Fitting a helical minibinder to the RelE toxin

This site on RelE, the toxin of the gammaproteobacterial RelE/RelB toxin-antitoxin system, mixes aromatic and aliphatic side chains with lysines, glutamates and polar loops. A binder has to cover the greasy surface while giving the charged groups beside it either a partner or access to water. Nothing here rests on a binding measurement; every structure and outcome is computed.

The target sequence is: MYIFKSKWFSKWAEKECLTDHALQETIRELGEGLNDGELGGHVYKKRAAIQGQGKRGGFRTIVAFKVGDKSFFMFGFSKNQRDNIGKKELKTLKLMAKELLGYSDIQLKKAIESGELIEVINHE

The 90-residue starting binder is: MSETKKEKEEREERYTNSVLMHMALMMVKRFLKDKFVSKKRKRKLRRLIRMAKKAKTLKKKKAILEEAVDYIEELFNVVEAGEAAEAAAQ

Predicted complex (target, then binder):
């Protein structure tokens, strides 16, 4: 399964020290049916799976996800930054998810080359 | 750290504007190449983005970006209708 970050999310995650390993675990849990909100349009709210910390850090992610397909981390926040997402933000994220989940392999490769999407890679 | 209610609202608004701007810029690239989106519609989308970039307050920037998101939704509908009509003509 391929996992991607939007450019915005990647910069946010780096600043918050949210690792690609945590994102991989987050997608694994989401694939098992664990989530903190099904927002419609294949958009899910999910806490980042942080190893050994439970809910320490308080990171929430908004993910475009289809089982057995591609995953896109689009948005993220902590309680320090926001309590929740607003209606217009959710509308925006659903439109973004519709576009991203419709990408062909060629469109994905171009998005990666341009830096608009970054692949989540496991680094040990 | 003691954060005022106003400071919290501004911080949240900056995050919202950042997300809306990012999505709008991605969609500009998507729709400016699309054969079903007229030159007039492409000009409006570019204008909304330019206005959002130049907005001097967070509140004004957000209002313009929300208008841009609504317009982007309309553009999705335009493209879907054009694609459906083209497919039916096969």
């Amino acid at each position: 399964m391929y996992i991607f970050k939007s450019k915005w999310f990647s910069k946010w995650a780096e600043k918050e020290c949210l690792t690609d390993h945590a994102l991989q675990e987050t997608i694994r849990e989401l694939g098992e049916g664990l989530n903190d909100g099904e927002l419609g349009g294949h958009v899910y709210k999910k806490r980042a799976a942080i190893q050994g910390q439970g809910k320490r850090g308080g990171f929430r992610t908004i993910v475009a996800f289809k089982v057995g397909d591609k995953s896109f981390f689009m948005f993220g926040f902590s309680k320090n930054q926001r309590d929740n997402i607003g209606k217009k933000e959710l509308k925006t994220l659903k439109l973004m998810a519709k576009e991203l989940l419709g990408y062909s392999d060629i469109q994905l490769k171009k998005a990666i080359e341009s830096g608009e999407l970054i692949e989540v890679i496991n680094h040990e | 750290m003691s954060e005022t209610k106003k400071e919290k609202e501004e911080r949240e608004e900056r995050y919202t504007n950042s997300v809306l701007m990012h999505m709008a810029l991605m969609m500009v690239k998507r729709f400016l190449k699309d054969k079903f989106v007229s030159k007039k519609r492409k000009r409006k989308l570019r204008r909304l983005i330019r206005m959002a970039k130049k907005a001097k307050t967070l509140k004004k920037k957000k209002a313009i970006l929300e208008e841009a998101v609504d317009y982007i939704e309309e553009l999705f509908n335009v493209v879907e209708a054009g694609e459906a009509a083209e497919a039916a003509a096969q």

Binder helix 1 runs from the target's Q81 and R82, past W8, to M96 and E99. Helix 3 lies along the target helix carrying K88, K91 and K98. Each variant is made from the baseline, the best design so far, which is initially the starting binder.

The first variant combines K8I and R11Y in helix 1. K8 forms a salt bridge with target D83, and R11 hydrogen bonds to the backbone of target N80 and Q81. Against the baseline, the pair is predicted to be a match. I8 finds no lasting partner and Y11 only grazes the target, while binder Y15 gains a hydrogen bond to the target's G76 backbone. The contacts leave it unclear why the losses cost so little.

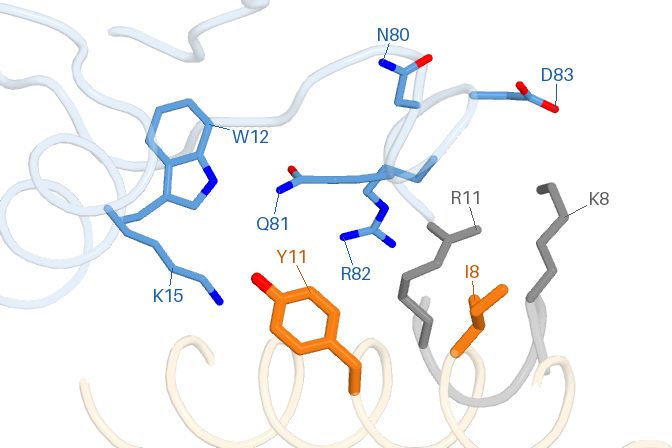
R11Y and K8I near target W12, N80, Q81 and D83, with old side chains gray, new ones orange and target residues blue. Each close-up shows one of several predicted models, with close polar atoms joined by dashes; the description keeps to bonds found in a majority of the models.

L20Y replaces a helix 1 leucine resting on target T92. Modeling suggests that the binder retains its affinity. The tyrosine also reaches target K88 and E89, but covering these charged side chains probably earns little.

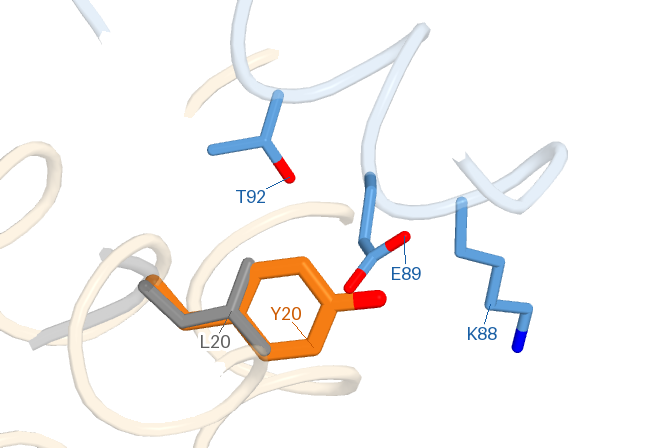
L20Y with target K88, E89 and T92.

H22F changes a helix 1 histidine that lies against target W8. All told, this variant is expected to bind no differently. Phenylalanine keeps W8 and adds target S6, so either ring seems adequate.

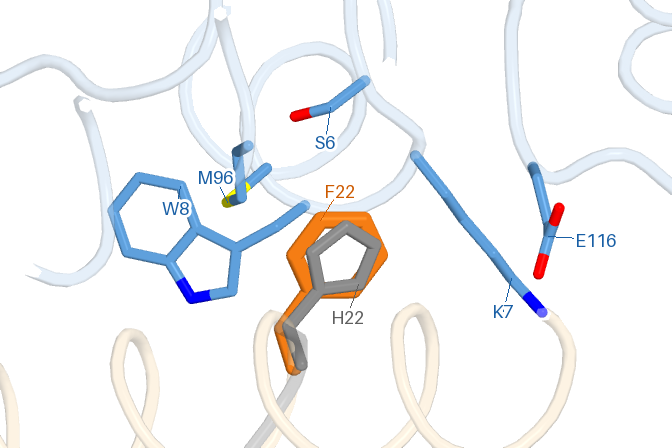
H22F with target S6, K7 and W8.

D70Y removes a helix 3 aspartate that pairs with target K88 and K91. The variant underperforms the baseline in the prediction. Tyrosine merely brushes K91, and a neutral ring is likely a poor substitute for a carboxylate between lysines.

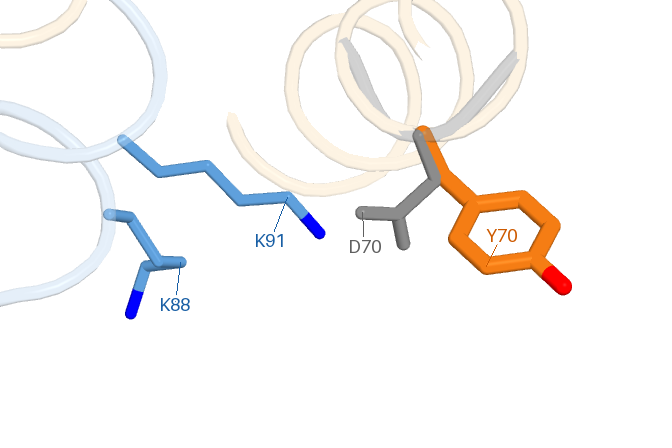
D70Y with target K88 and K91.

Next door, V69M lengthens a valine touching target K91 and T92. Modeled affinity holds steady. Methionine keeps only T92, and binder D70 loses its bridge to K91 while keeping the one to K88, which may be enough.

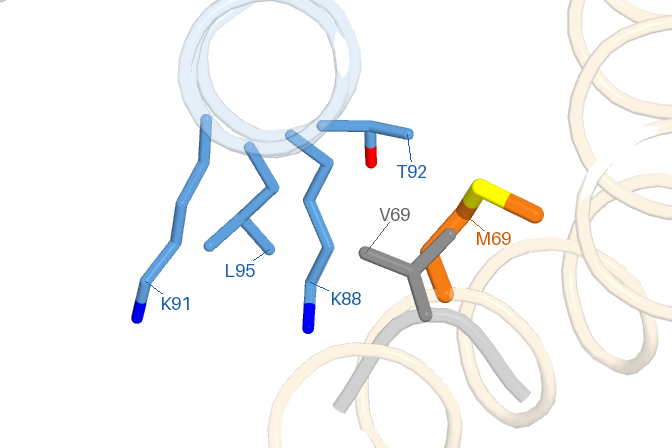
V69M with target K88, K91, T92 and L95.

M23F changes a helix 1 methionine lying on target T92 and M96. This variant is predicted to bind much more strongly and becomes the baseline. The ring keeps those partners and adds target L95. A broad, rigid side chain plausibly covers this hydrophobic face better than a flexible thioether, with less freedom to lose on binding.

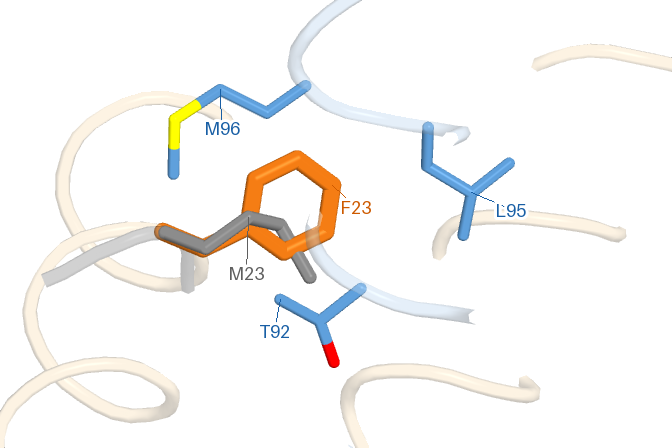
M23F with target T92, L95 and M96.

E73N alters a helix 3 glutamate that sits against target K91 and L95 and forms a salt bridge with K91. It falls far short of the baseline in the prediction. Shorter and neutral, asparagine still touches K91 but loses both the bridge and L95. Distant binder R11 also loses its hydrogen bonds to the target backbone, so the damage may extend beyond the local charge pair.

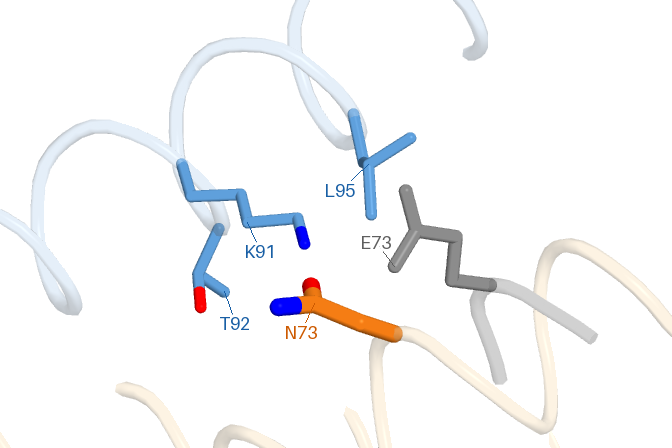
E73N with target K91, T92 and L95.

K29T shortens a helix 1 lysine that, in this baseline, only skims target E116. The model has the binder keeping its affinity. Threonine makes no persistent contact, suggesting the lysine contributes little.

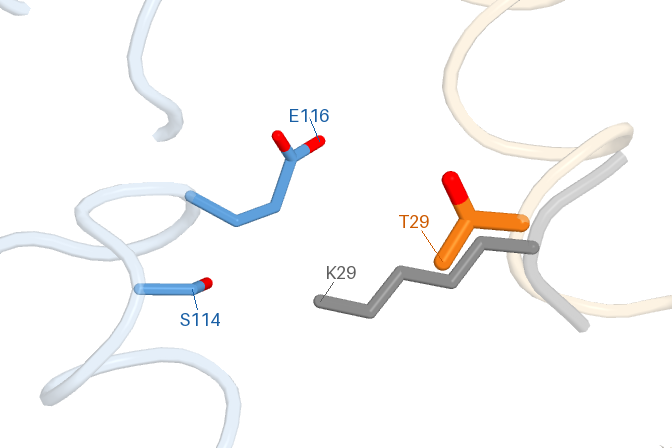
K29T with target S114 and E116.

M26W enlarges a helix 1 methionine in contact with target M96 and E99. Overall, predicted binding is about the same. The indole additionally reaches target L100, Y103 and E116, and these contacts do not explain the lack of a gain.

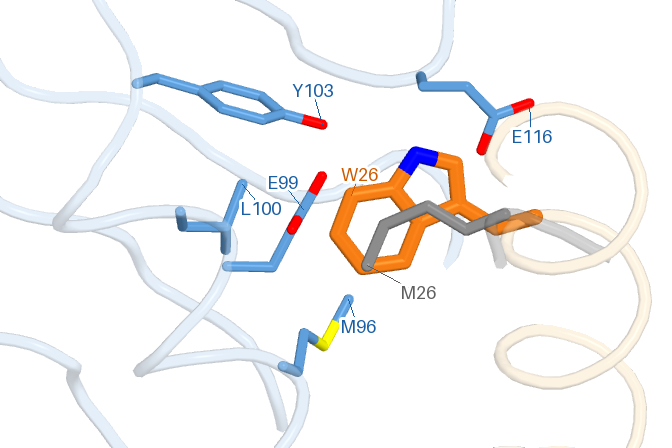
M26W with target M96, E99, L100, Y103 and E116.

Y15L replaces a well-connected helix 1 tyrosine. It nestles among target W8, W12, F75, F77, Q81 and R82, hydrogen bonding to W12, Q81 and the G76 backbone. The variant is predicted to outperform the baseline and takes its place. Leucine keeps W8, F75, Q81 and R82, with no hydrogen bonds. Contacts alone do not account for this; perhaps the tyrosine is crowded, or its bonds fail to repay the cost of stripping water from its hydroxyl.

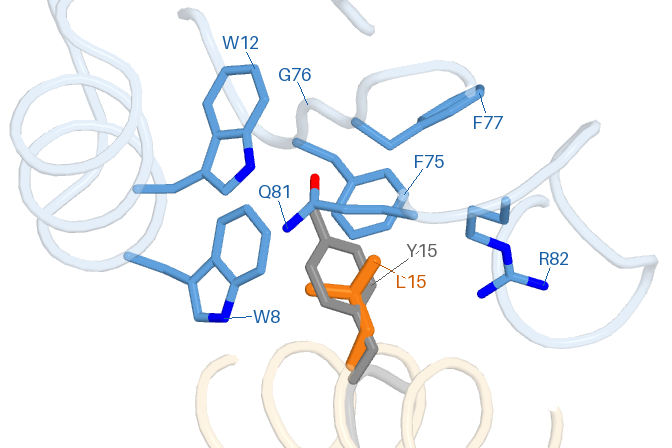
Y15L with target W8, W12, F75, G76, F77, Q81 and R82.

F23L and E80Y come together, changing the ring on target T92, L95 and M96 and a helix 3 glutamate paired with target K98. Modeling points to a large loss of affinity. L23 touches target L93 in place of L95, while Y80 leans on K98 and hydrogen bonds to target E99. Losing L95 fits the earlier result at position 23, but the missing salt bridge could matter too, and the effects cannot be separated.

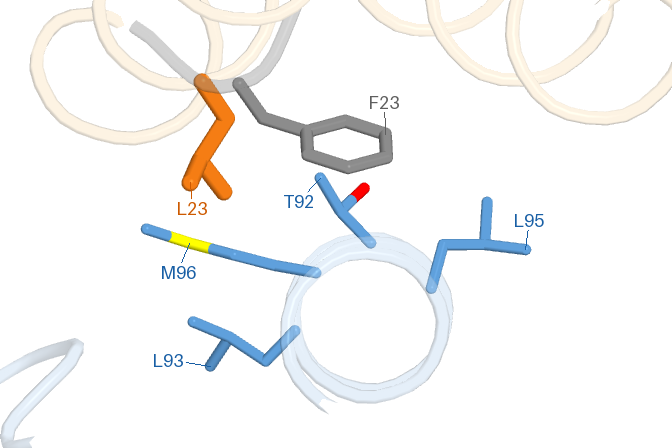
F23L with target T92, L93, L95 and M96.

R30V takes out a helix 1 arginine that lies along target E99 and pairs with its charge. On balance, the variant is expected to bind as before. Valine still touches E99, and the lost bridge is probably worth little at this edge of the site.

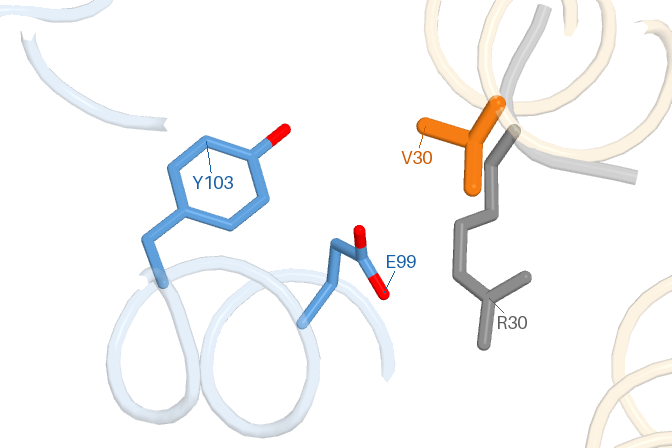
R30V with target E99 and Y103.

R11F and E12Y replace the arginine bonded to the target's N80 and Q81 backbone and the glutamate resting on target R82. The pair ranks far below the baseline in the prediction. Both rings contact Q81, and Y12 keeps R82, but the backbone bonds vanish and binder L15 loses target F75 and R82. Since R11Y was tolerated in an earlier background, the trouble may be Y12 or the combined bulk displacing L15, though neither is tested alone.

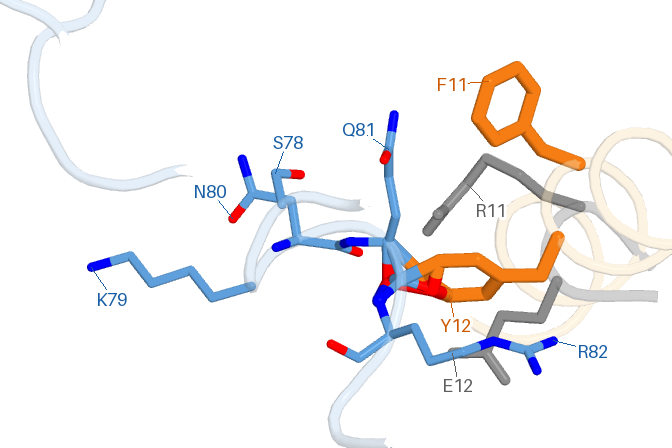
E12Y and R11F with target N80, Q81 and R82.

T16V swaps a hydroxyl for a methyl in a helix 1 residue that hydrogen bonds to target R82 and E89. Computed affinity is essentially retained. Valine loses the bonds but stays against E89, so the hydroxyl may do little better here than in water.

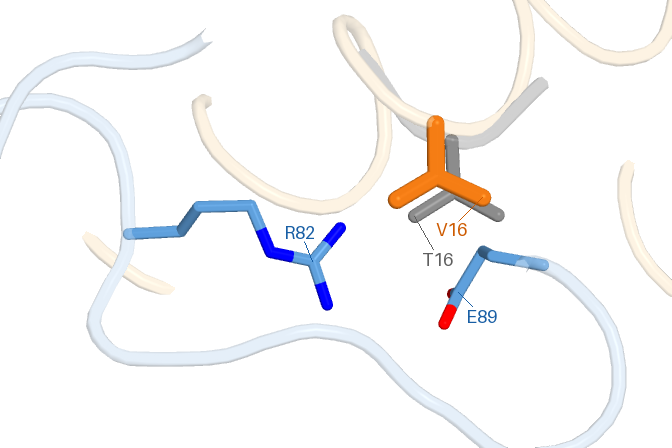
T16V with target R82 and E89.

R30Y and D70W replace the binder's charged partners for target E99 and for target K88 and K91. This variant is predicted to bind far more weakly. No reliable bound arrangement emerges, so its contacts cannot be read. The earlier D70Y result makes position 70 a suspect, but a ring at 30 may contribute.

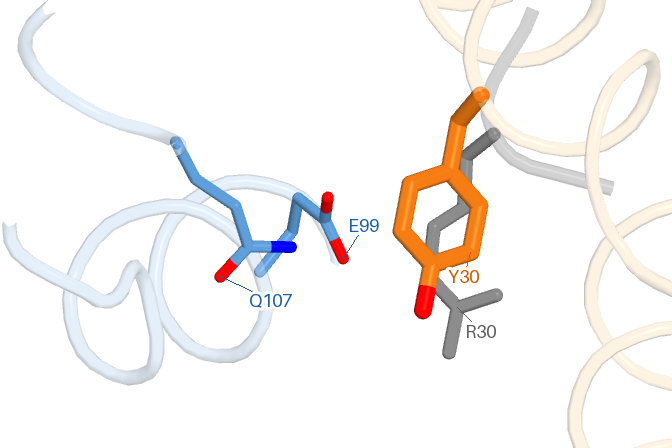
R30Y with target E99 and Q107.

E66D shortens a helix 3 glutamate touching target K88. The prediction puts it level with the baseline. Aspartate preserves the contact and the charge, which likely explains the tolerance.

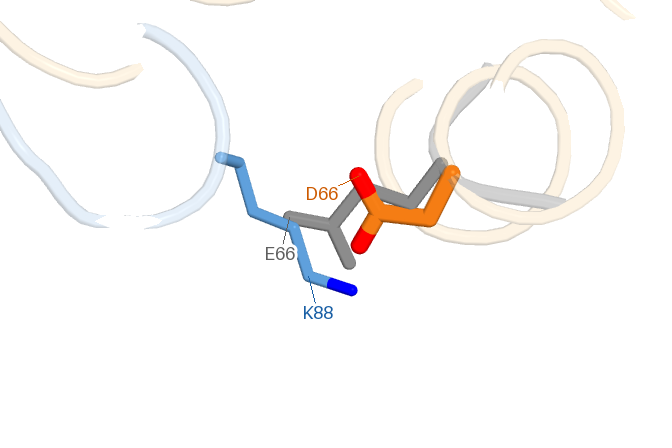
E66D with target K88.

V19F and H22F change the helix 1 valine on target W8 and F75 and the histidine on W8. Modeling suggests a gain in affinity, and the pair becomes the baseline. F19 keeps its partners and extends to target T92, L93 and M96, while F22 touches S6, K7 and W8. The ring at 19 appears to fill hydrophobic space that valine cannot span.

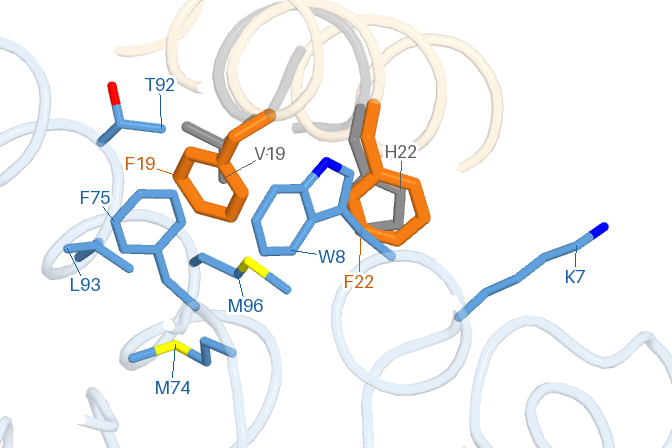
V19F and H22F with target W8, F75, T92, L93 and M96.

F22H restores histidine in place of the ring on target S6, K7 and W8. All told, predicted binding hardly changes. Histidine keeps only W8. With position 22 neutral in both directions, V19F is the likely source of the preceding gain, and the baseline keeps F22.

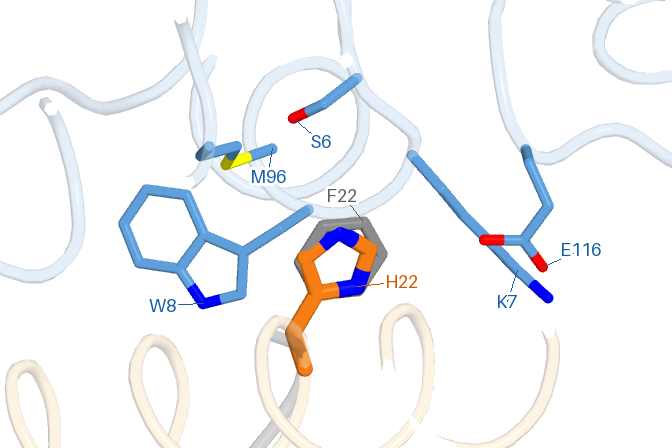
F22H with target S6, K7 and W8.

The best design carries Y15L, V19F, H22F and M23F. It has a confidently modeled interface and is predicted to bind far better than the starting binder.

Its sequence is: MSETKKEKEEREERLTNSFLMFFALMMVKRFLKDKFVSKKRKRKLRRLIRMAKKAKTLKKKKAILEEAVDYIEELFNVVEAGEAAEAAAQ

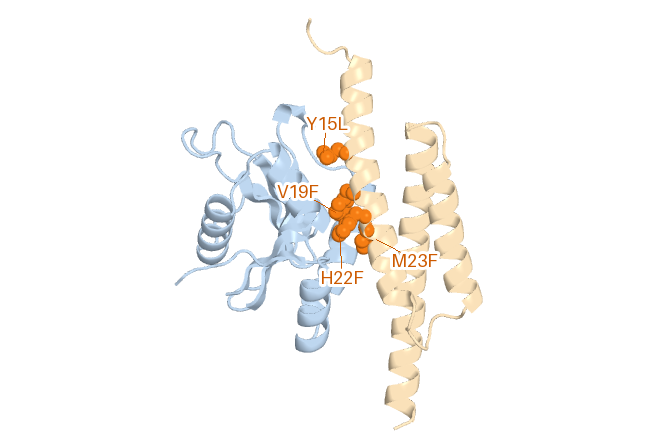
The final complex, with the target pale blue, the binder pale orange and side chains that differ from the start shown as orange spheres.

The predictions favor a hydrophobic stripe on binder helix 1, with each side chain sized to its spot. That means leucine over tyrosine at 15, against target W8 and F75; phenylalanine at 19, spanning from those residues to L93 and M96; and phenylalanine at 23, over target T92, L95 and M96. On helix 3 they favor keeping the acids D70 and E73 opposite target K88 and K91. Binder E80 is prudent to keep, although its role is never isolated.

Binder positions 16, 20, 22, 26, 29, 30, 66 and 69 each tolerate the single substitution tried, with no clear predicted gain from added contacts. The changes the predictions disfavor are an aromatic at 70, a short neutral residue at 73, paired rings at 11 and 12, and leucine at 23 combined with tyrosine at 80.